Scientist: The target is hydroxymyristoyl-ACP dehydratase from Streptosporangiaceae: MTALTATVLLDPDEPVLAGHYPGFPVFPGVRVVELADQTVRASAADLELAEIVSARFLRPVLPGDLITVEATLRGGDCTAVVTTDRGETARLRLRYREIGKGGNP

The starting nanobody, numbered sequentially rather than by an antibody scheme, is: EVQLVESGGGLVQPGGSLRLSCAASGFTISNYVMSWVRQAPGKGLEWIGRIRANRSLAYNPSLKSLVTISRDNSKNTLYLQMNSLRAEDTATYYCARFIPTPGLYFAIVDIWGQGTTVTVSS

Modelled complex:
């Protein structure tokens, strides 16, 4: 069992916010999943994401948020909880596999 | 070794001002996005603001009237000036080094300072 954490800033000047909803920027849920995946792979570079088992998006991520990802990786199964100062924003279940080792050779 | 060491915290009366310092060693501060972050007792992390390598500033909208971030490249030091302090500004204040996360549109914290405590109390 491996516990992994990262804290990141959604910079208010980030261009993706301007292109999504002009005048009311909302950070896409798919980017939250990408952040969680990057958090896991920063410490487990020999793994790749095989499946998004579930993703629940409870609250939006807003410009200027500090986003904390807390992931627990056990044998390729990962639970990630994503929080801001407003509380839990997402809960993800991800499955990983070893890069290039899932084959028959 | 890479380190960030905050100083300048302490007890201050409401309405007062403080300047916090964050001395960096092991890297050149002007090559990174640097931020101030605070954590009040029993609360989560709250972003205060950041300065980019090119000196571009952004602040948490709820705090921007109270704070100013600056950087002295010759001293490899980041500063936070806080004015008109209130009891709710009581917190531990951290500086942090951020690096980009390619393709994710985030800046990730890779180095935290140890923090300096500010107490605003009459």
């Amino acid at each position: 069992m491996t516990a992994l954490t990262a804290t990141v800033l959604l910079d208010p000047d980030e261009p993706v916010l301007a292109g999504h909803y002009p005048g009311f920027p909302v950070f896409p849920g798919v980017r939250v999943v990408e952040l969680a995946d990057q958090t896991v792979r920063a410490s487990a570079a020999d793994l790749e994401l095989a499946e998004i088992v579930s993703a629940r998006f409870l609250r939006p991520v807003l410009p200027g948020d500090l986003i904390t990802v807390e992931a627990t990786l056990r044998g390729g199964d990962c639970t990630a909880v994503v929080t801001t100062d407003r509380g839990e924003t997402a809960r993800l279940r991800l499955r990983y596999r070893e890069i290039g080792k899932g084959g028959n050779p | 070794e890479v380190q960030l060491v905050e100083s300048g915290g302490g007890l201050v009366q409401p309405g007062g001002s403080l300047r916090l310092s964050c001395a960096a060693s092991g890297f050149t501060i002007s090559n990174y996005v640097m931020s101030w972050v605070r954590q009040a007792p029993g609360k989560g992390l709250e972003w205060i603001g950041r300065i980019r390598a090119n000196r571009s500033l952004a602040y948490n909208p709820s705090l921007k009237s109270l704070v100013t971030i600056s950087r002295d490249n010759s001293k490899n030091t980041l500063y936070l000036q806080m004015n008109s302090l209130r009891a709710e500004d009581t917190a531990t204040y951290y500086c942090a080094r951020f690096i980009p996360t390619p393709g994710l549109y985030f800046a990730i914290v890779d180095i935290w300072g140890q923090g300096t405590t500010v107490t605003v109390s009459s």

Colleague: Every structure and outcome here is a prediction, with no binding measurement behind it.

Scientist: What does the first step, R52H/A58R in the binder's CDR2, do?

Colleague: It is predicted to be strongly deleterious, so the start remains the reference, our best design so far. Binder Arg52 forms a salt bridge with target Asp11, while Ala58 grazes target Pro12 and Asp13. The variant has no reliable pose. A mostly uncharged histidine would plausibly lose the bridge, but the bulky new arginine could also contribute.

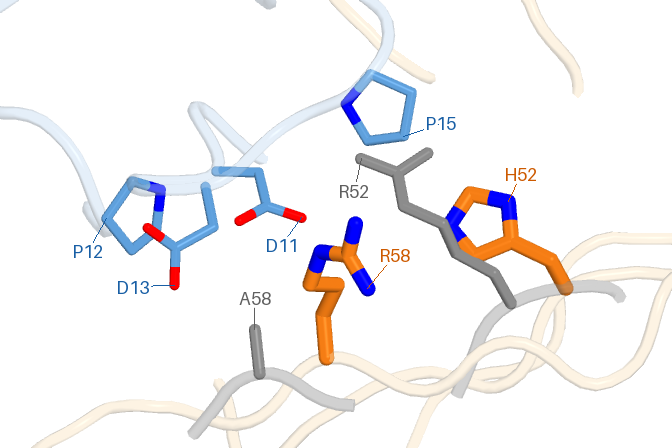
R52H/A58R near target Asp11, Pro12 and Asp13, with old side chains gray, new ones orange and target residues blue. Here and below, any dashes link polar atoms that lie close in one sampled model; the text goes by what most predictions agree on, which may be fewer bonds.

Scientist: And R50H, also in CDR2?

Colleague: That is predicted to be deleterious. Binder Arg50 pairs with both Asp11 and Asp13 in a target loop. The variant cannot be placed with confidence, but histidine is probably too short and too weakly charged to serve both carboxylates.

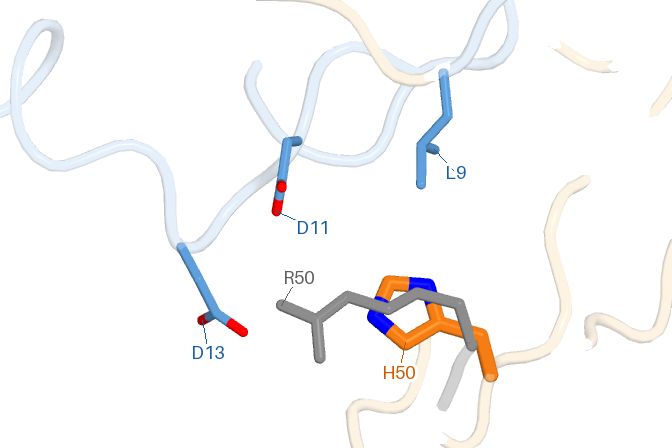
R50H beside target Leu9, Asp11 and Asp13.

Scientist: What about I108V in CDR3?

Colleague: The prediction is neutral, and the reference stays. Binder Ile108 rests against target strand residues Ala6 and Val8. Valine, one carbon smaller, keeps only Val8, which suggests that the Ala6 contact is dispensable.

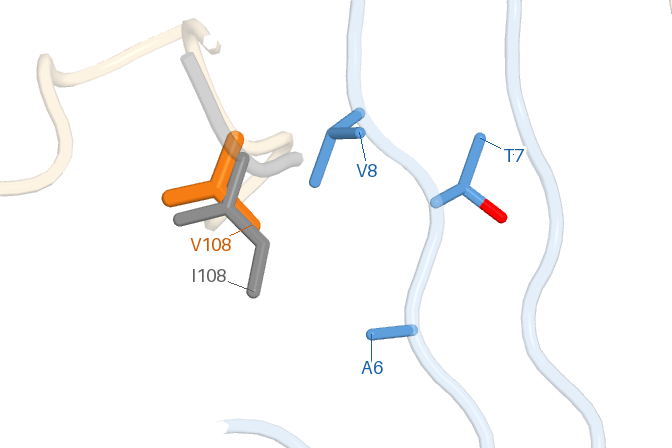
I108V beside target Ala6, Thr7 and Val8.

Scientist: How does Y105S fare?

Colleague: It is predicted to be neutral and is not kept. Tyr105 in the binder's CDR3 lies against target Glu14, Val16 and Arg31, whereas serine only brushes Glu14 and Arg31. The ring apparently adds little despite the surface it covers.

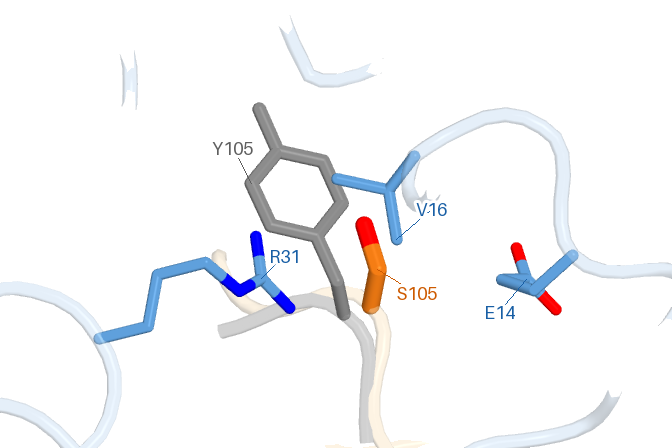
Y105S with target Glu14, Val16 and Arg31.

Scientist: Suppose the step is I99K/I108L.

Colleague: The pair is predicted to be neutral, leaving the reference unchanged. Binder position 99 has no lasting target contact as isoleucine or lysine, and Leu108 keeps target Val8 but not Ala6. Elsewhere, binder Tyr105 gains target Phe27, while binder Phe98 and Leu104 lose target Leu66 and Glu34, respectively.

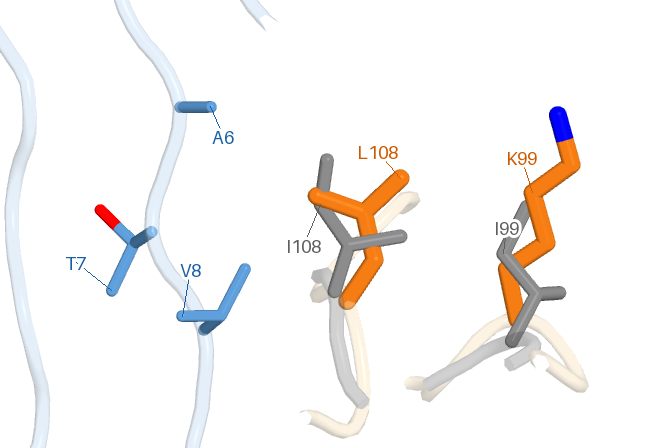
I99K/I108L with target Ala6, Thr7 and Val8.

Scientist: What comes of L104H/Y105F?

Colleague: This too is predicted to be neutral, and neither edit is retained. Binder Leu104 leans on Glu34 and Gln38 of a target helix, while histidine merely skims target Glu14. Binder Phe105 keeps target Val16 and Arg31 and trades Glu14 for Phe27. The edits may each matter little, or they may offset one another.

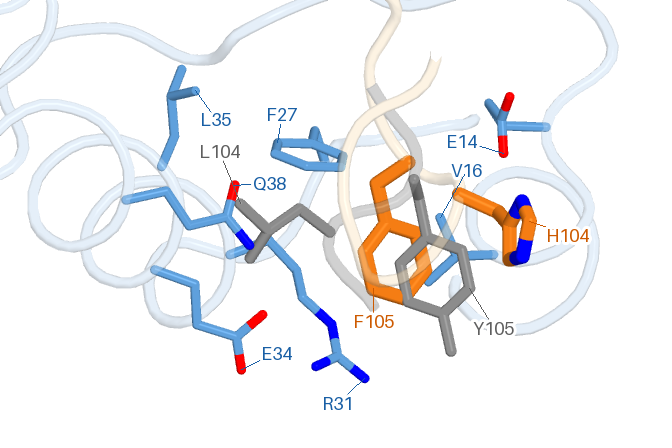
L104H/Y105F among target Glu14, Val16, Phe27, Arg31, Glu34 and Gln38.

Scientist: And R50Y/I108V?

Colleague: The predicted effect is strongly deleterious, and no dependable pose emerges. Since I108V alone is neutral, R50Y is the likely cause. Tyrosine is large but has no positive charge to replace the arginine's salt bridges with target Asp11 and Asp13.

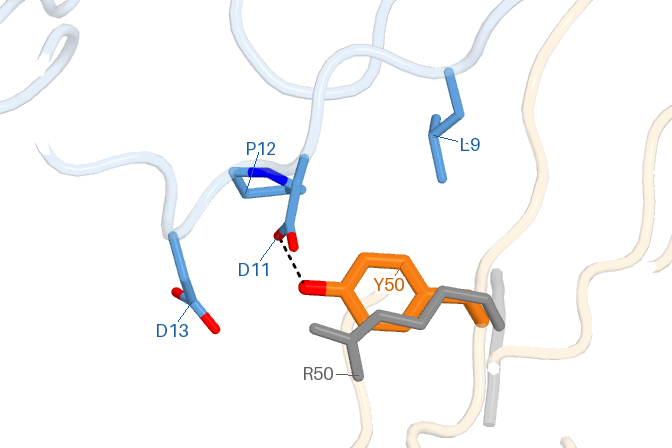
R50Y near target Leu9, Asp11, Pro12 and Asp13.

Scientist: What does A107L do in CDR3?

Colleague: It is predicted to be beneficial, and the variant becomes the reference. Binder Ala107 makes a backbone-to-backbone hydrogen bond with target Leu9. Leucine preserves that bond and adds packing against target Leu9 and Asp11, although binder Tyr105 loses target Glu14. The larger side chain probably buries more surface at a spot the backbone already holds in place.

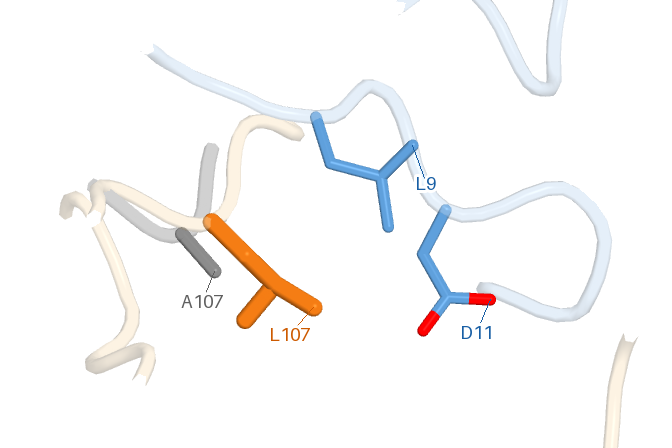
A107L beside target Leu9 and Asp11.

Scientist: From there, what about L107R/V109Q?

Colleague: Together they are predicted to be strongly deleterious. Binder Leu107 and Val109 lie against target Leu9 and Thr7, respectively, and hydrogen-bond to them through the backbone, as paired strands do. The variant's placement is uncertain. Long polar side chains may suit this strand poorly, though neither edit can be blamed alone.

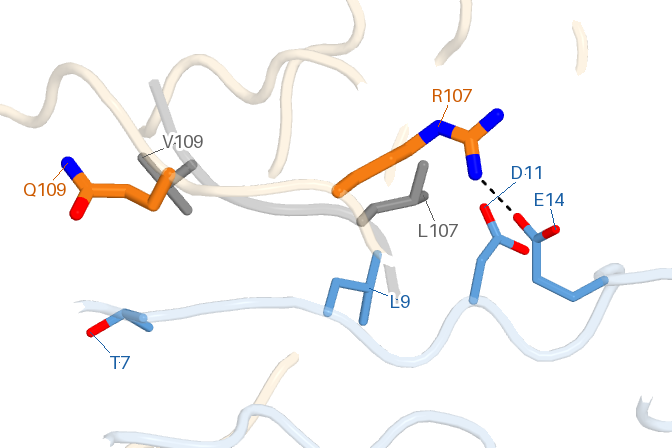
L107R/V109Q with target Thr7, Leu9, Asp11 and Glu14.

Scientist: How does R52A/A58L compare with the reference?

Colleague: It is predicted to be strongly deleterious, with no trustworthy pose to inspect. Alanine cannot reproduce the salt bridge from binder Arg52 to target Asp11, and leucine at 58 might crowd target Pro12 and Asp13. As in the first step, lost charge and added bulk come together and cannot be separated.

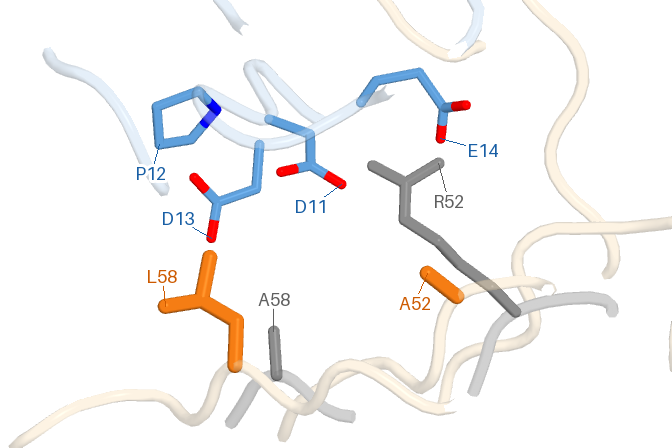
R52A/A58L near target Asp11, Pro12, Asp13 and Glu14.

Scientist: What happens with Y105P?

Colleague: Proline is predicted to be beneficial and joins Leu107 in the reference. Binder Tyr105 touches target Val16 and Phe27. Proline keeps both and adds Glu14, while binder Leu104 gains target Leu35. Because serine is neutral earlier, simply removing the aromatic ring seems an unlikely explanation. Proline's restricted backbone may instead favor a loop shape that fits here.

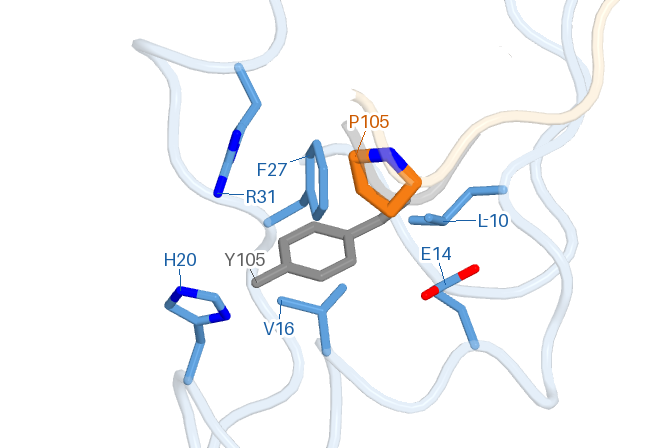
Y105P among target Leu10, Glu14, Val16, Phe27 and Arg31.

Scientist: And F98D, at the start of CDR3?

Colleague: That edit is predicted to be strongly deleterious. Binder Phe98 covers target Leu9 and Leu66, two hydrophobic strand residues. The variant yields no convincing pose, but burying a carboxylate against leucines would presumably strip away its water without offering a partner for the charge.

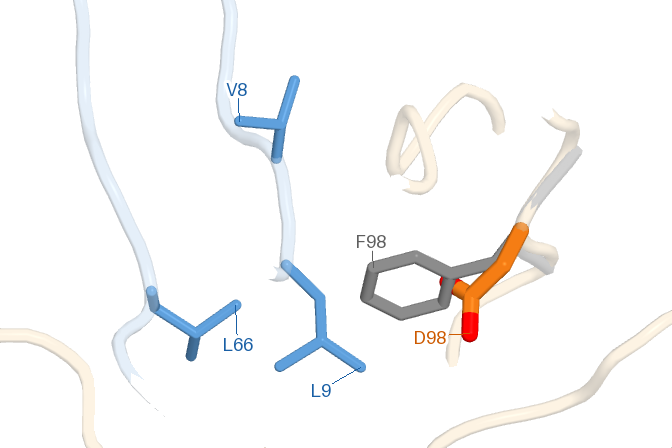
F98D beside target Val8, Leu9 and Leu66.

Scientist: What is the effect of L104F?

Colleague: It is predicted to be deleterious, so leucine stays. Binder Leu104 sits against Glu34 and Leu35 on the target helix, while phenylalanine contacts Glu34 and Gln38. Binder Pro105 gains target Leu10, but the backbone of binder Pro102 loses a hydrogen bond to target Gln38. The rigid ring may fit this helix less comfortably, although the contacts do not settle why.

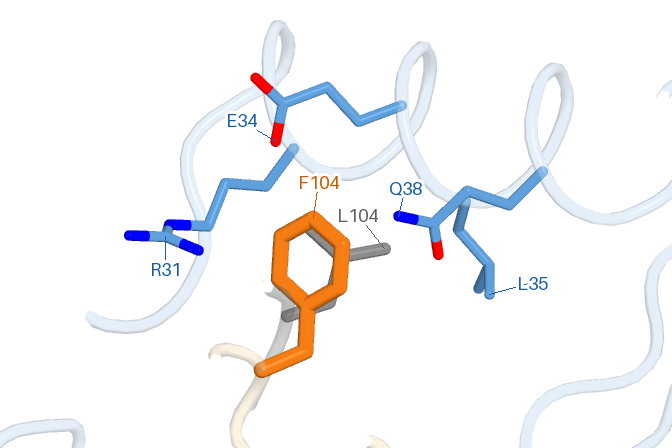
L104F with target Arg31, Glu34, Leu35 and Gln38.

Scientist: How about F98L/T101I?

Colleague: The combination is predicted to be beneficial, and both edits enter the reference. Binder Leu98 keeps target Leu9 but gives up Leu66. Binder Thr101 only grazes target Val8 and Gln38, whereas isoleucine settles against Gln38. Binder Pro105 again gains target Leu10, and Pro102 again loses its bond to target Gln38, so that bond appears expendable. Staying hydrophobic at 98 while adding nonpolar surface at 101 may explain the gain, but neither edit is isolated.

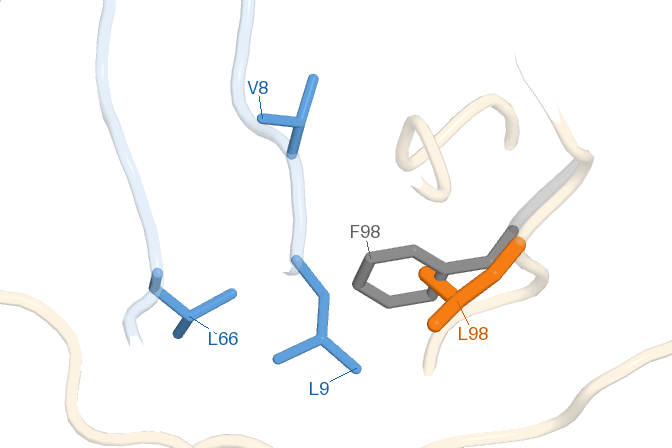
F98L beside target Val8, Leu9 and Leu66.

Scientist: What follows from R52E/L107F?

Colleague: A strongly deleterious effect is predicted. Binder Glu52 loses the salt bridge to target Asp11 and finds no stable replacement, while Phe107 retains the leucine's packing and backbone bond. Binder Leu45 gains target Leu66 and Pro105 bonds to the target Asp11 backbone, but binder Trp47, Leu98 and Leu104 lose target Gly64, Leu9 and Gln38, respectively. Charge reversal beside an acidic loop is a plausible cause, though the larger ring may share responsibility.

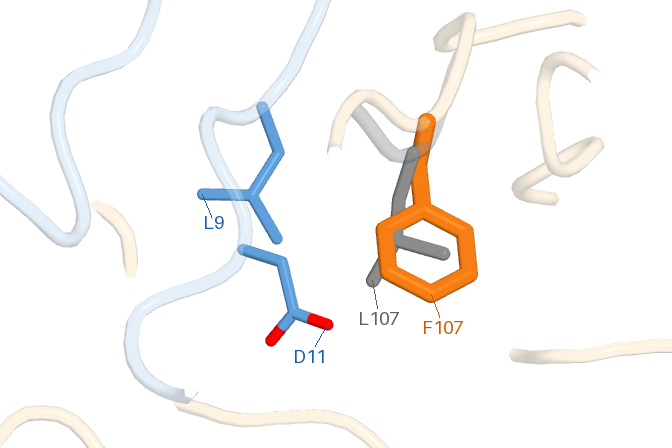
L107F beside target Leu9 and Asp11.

Scientist: And P105Y/I108L?

Colleague: These are predicted to be neutral, so the reference holds. Binder Tyr105 gives up proline's contact with target Leu10 but packs against and hydrogen-bonds to target Arg31. Binder Leu108 still meets target Val8, and Leu104 loses target Gln38. The exchanges may balance, and proline's earlier advantage is not evident in this combination.

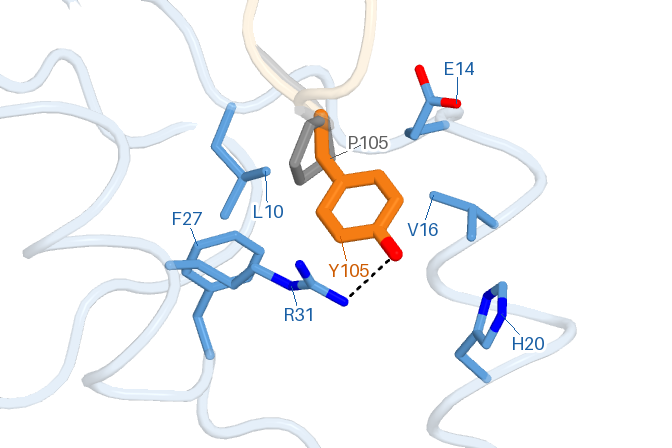
P105Y among target Leu10, Glu14, Val16, Phe27 and Arg31.

Scientist: What does P102T/I108L give?

Colleague: It is predicted to be beneficial, and both edits are carried forward. Binder Pro102 has only a glancing contact with target Gln38, and threonine has no persistent contact at all. Binder position 108 meets target Val8 either way. The contacts do not explain the improvement.

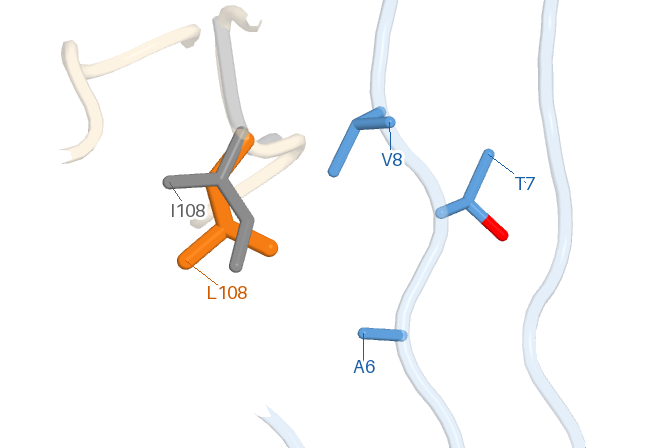
I108L beside target Ala6, Thr7 and Val8.

Scientist: How does G103K/V109Y fare?

Colleague: The predicted result is neutral, and the pair is not adopted. Binder position 103 just brushes target Arg31 with either residue. Binder Tyr109 keeps the backbone bond and packing with target Thr7 and spreads onto Val8, Leu9 and Leu66. Binder Ala58 gains target Pro12, while Pro105 loses target Leu10. Broader contact does not necessarily make a better design.

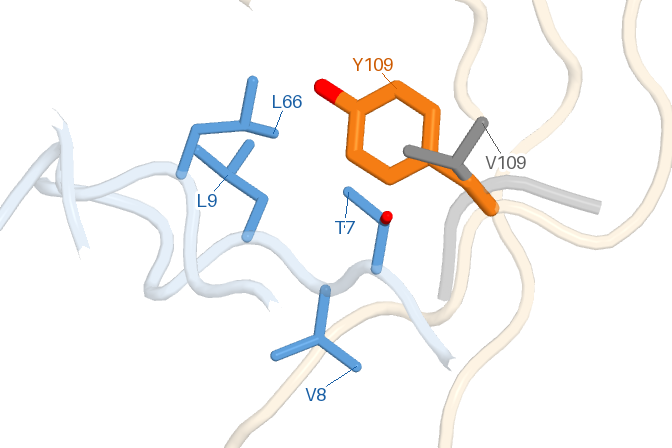
V109Y with target Thr7, Val8, Leu9 and Leu66.

Scientist: And P105N/F106P?

Colleague: That pair is predicted to be deleterious. Binder Phe106 nestles among target Val8, Leu10, Phe27, Leu35 and Ile67, of which proline reaches only Val8 and Phe27. Binder Asn105 adds hydrogen bonds with target Asp11 and Arg31 but leaves Val16 and Phe27. Binder Leu104 and Leu107 also lose packing against target Glu34 and Leu9, respectively. The new polar bonds probably cannot repay the hydrophobic contact lost across the two edits.

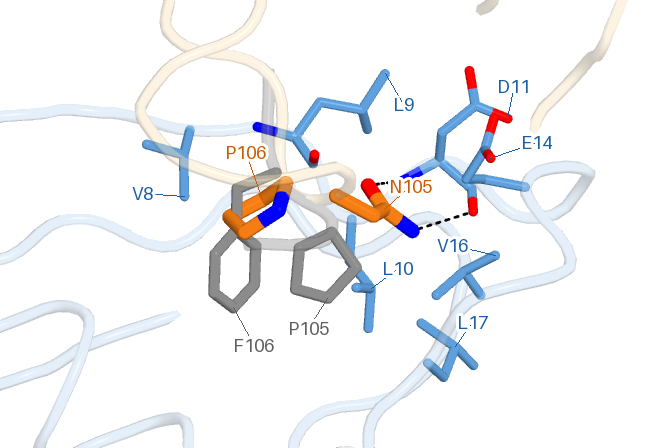
P105N/F106P among target Val8, Leu10, Asp11, Glu14 and Val16.

Scientist: Which design is best overall?

Colleague: The reference carrying F98L/T101I/P102T/Y105P/A107L/I108L is predicted to be far better than the start, and its interface is modelled with confidence. Its sequence is: EVQLVESGGGLVQPGGSLRLSCAASGFTISNYVMSWVRQAPGKGLEWIGRIRANRSLAYNPSLKSLVTISRDNSKNTLYLQMNSLRAEDTATYYCARLIPITGLPFLLVDIWGQGTTVTVSS

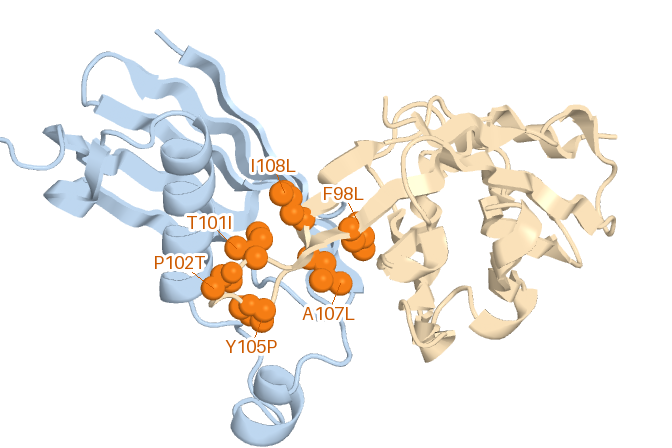
The whole final complex, with the target pale blue, the binder pale orange and side chains that differ from the start as orange spheres.

Scientist: So what does this target want from a binder?

Colleague: The predictions favor arginines at binder positions 50 and 52, facing the acidic target loop that holds Asp11 and Asp13. They also favor a largely hydrophobic CDR3 whose backbone at 107 and 109 pairs with target Leu9 and Thr7. Leucine at 107 adds packing, Phe106 fills a hydrophobic patch, and leucine or phenylalanine at 98 covers target Leu9. Binder Ile101 and Leu104 meet the target helix. Framework residues Val37, Trp47 and Trp112 extend the binder's contact along the target strands, though no step varies them.

Binder position 105 tolerates several side chains, with proline helpful in one setting, and 108 accepts isoleucine, valine or leucine. The predictions argue against replacing Arg50, putting an acid at 98 or placing phenylalanine at 104. With less certainty, because those edits come in pairs, they also disfavor losing Arg52, swapping Phe106 for proline, and putting long polar side chains at both 107 and 109.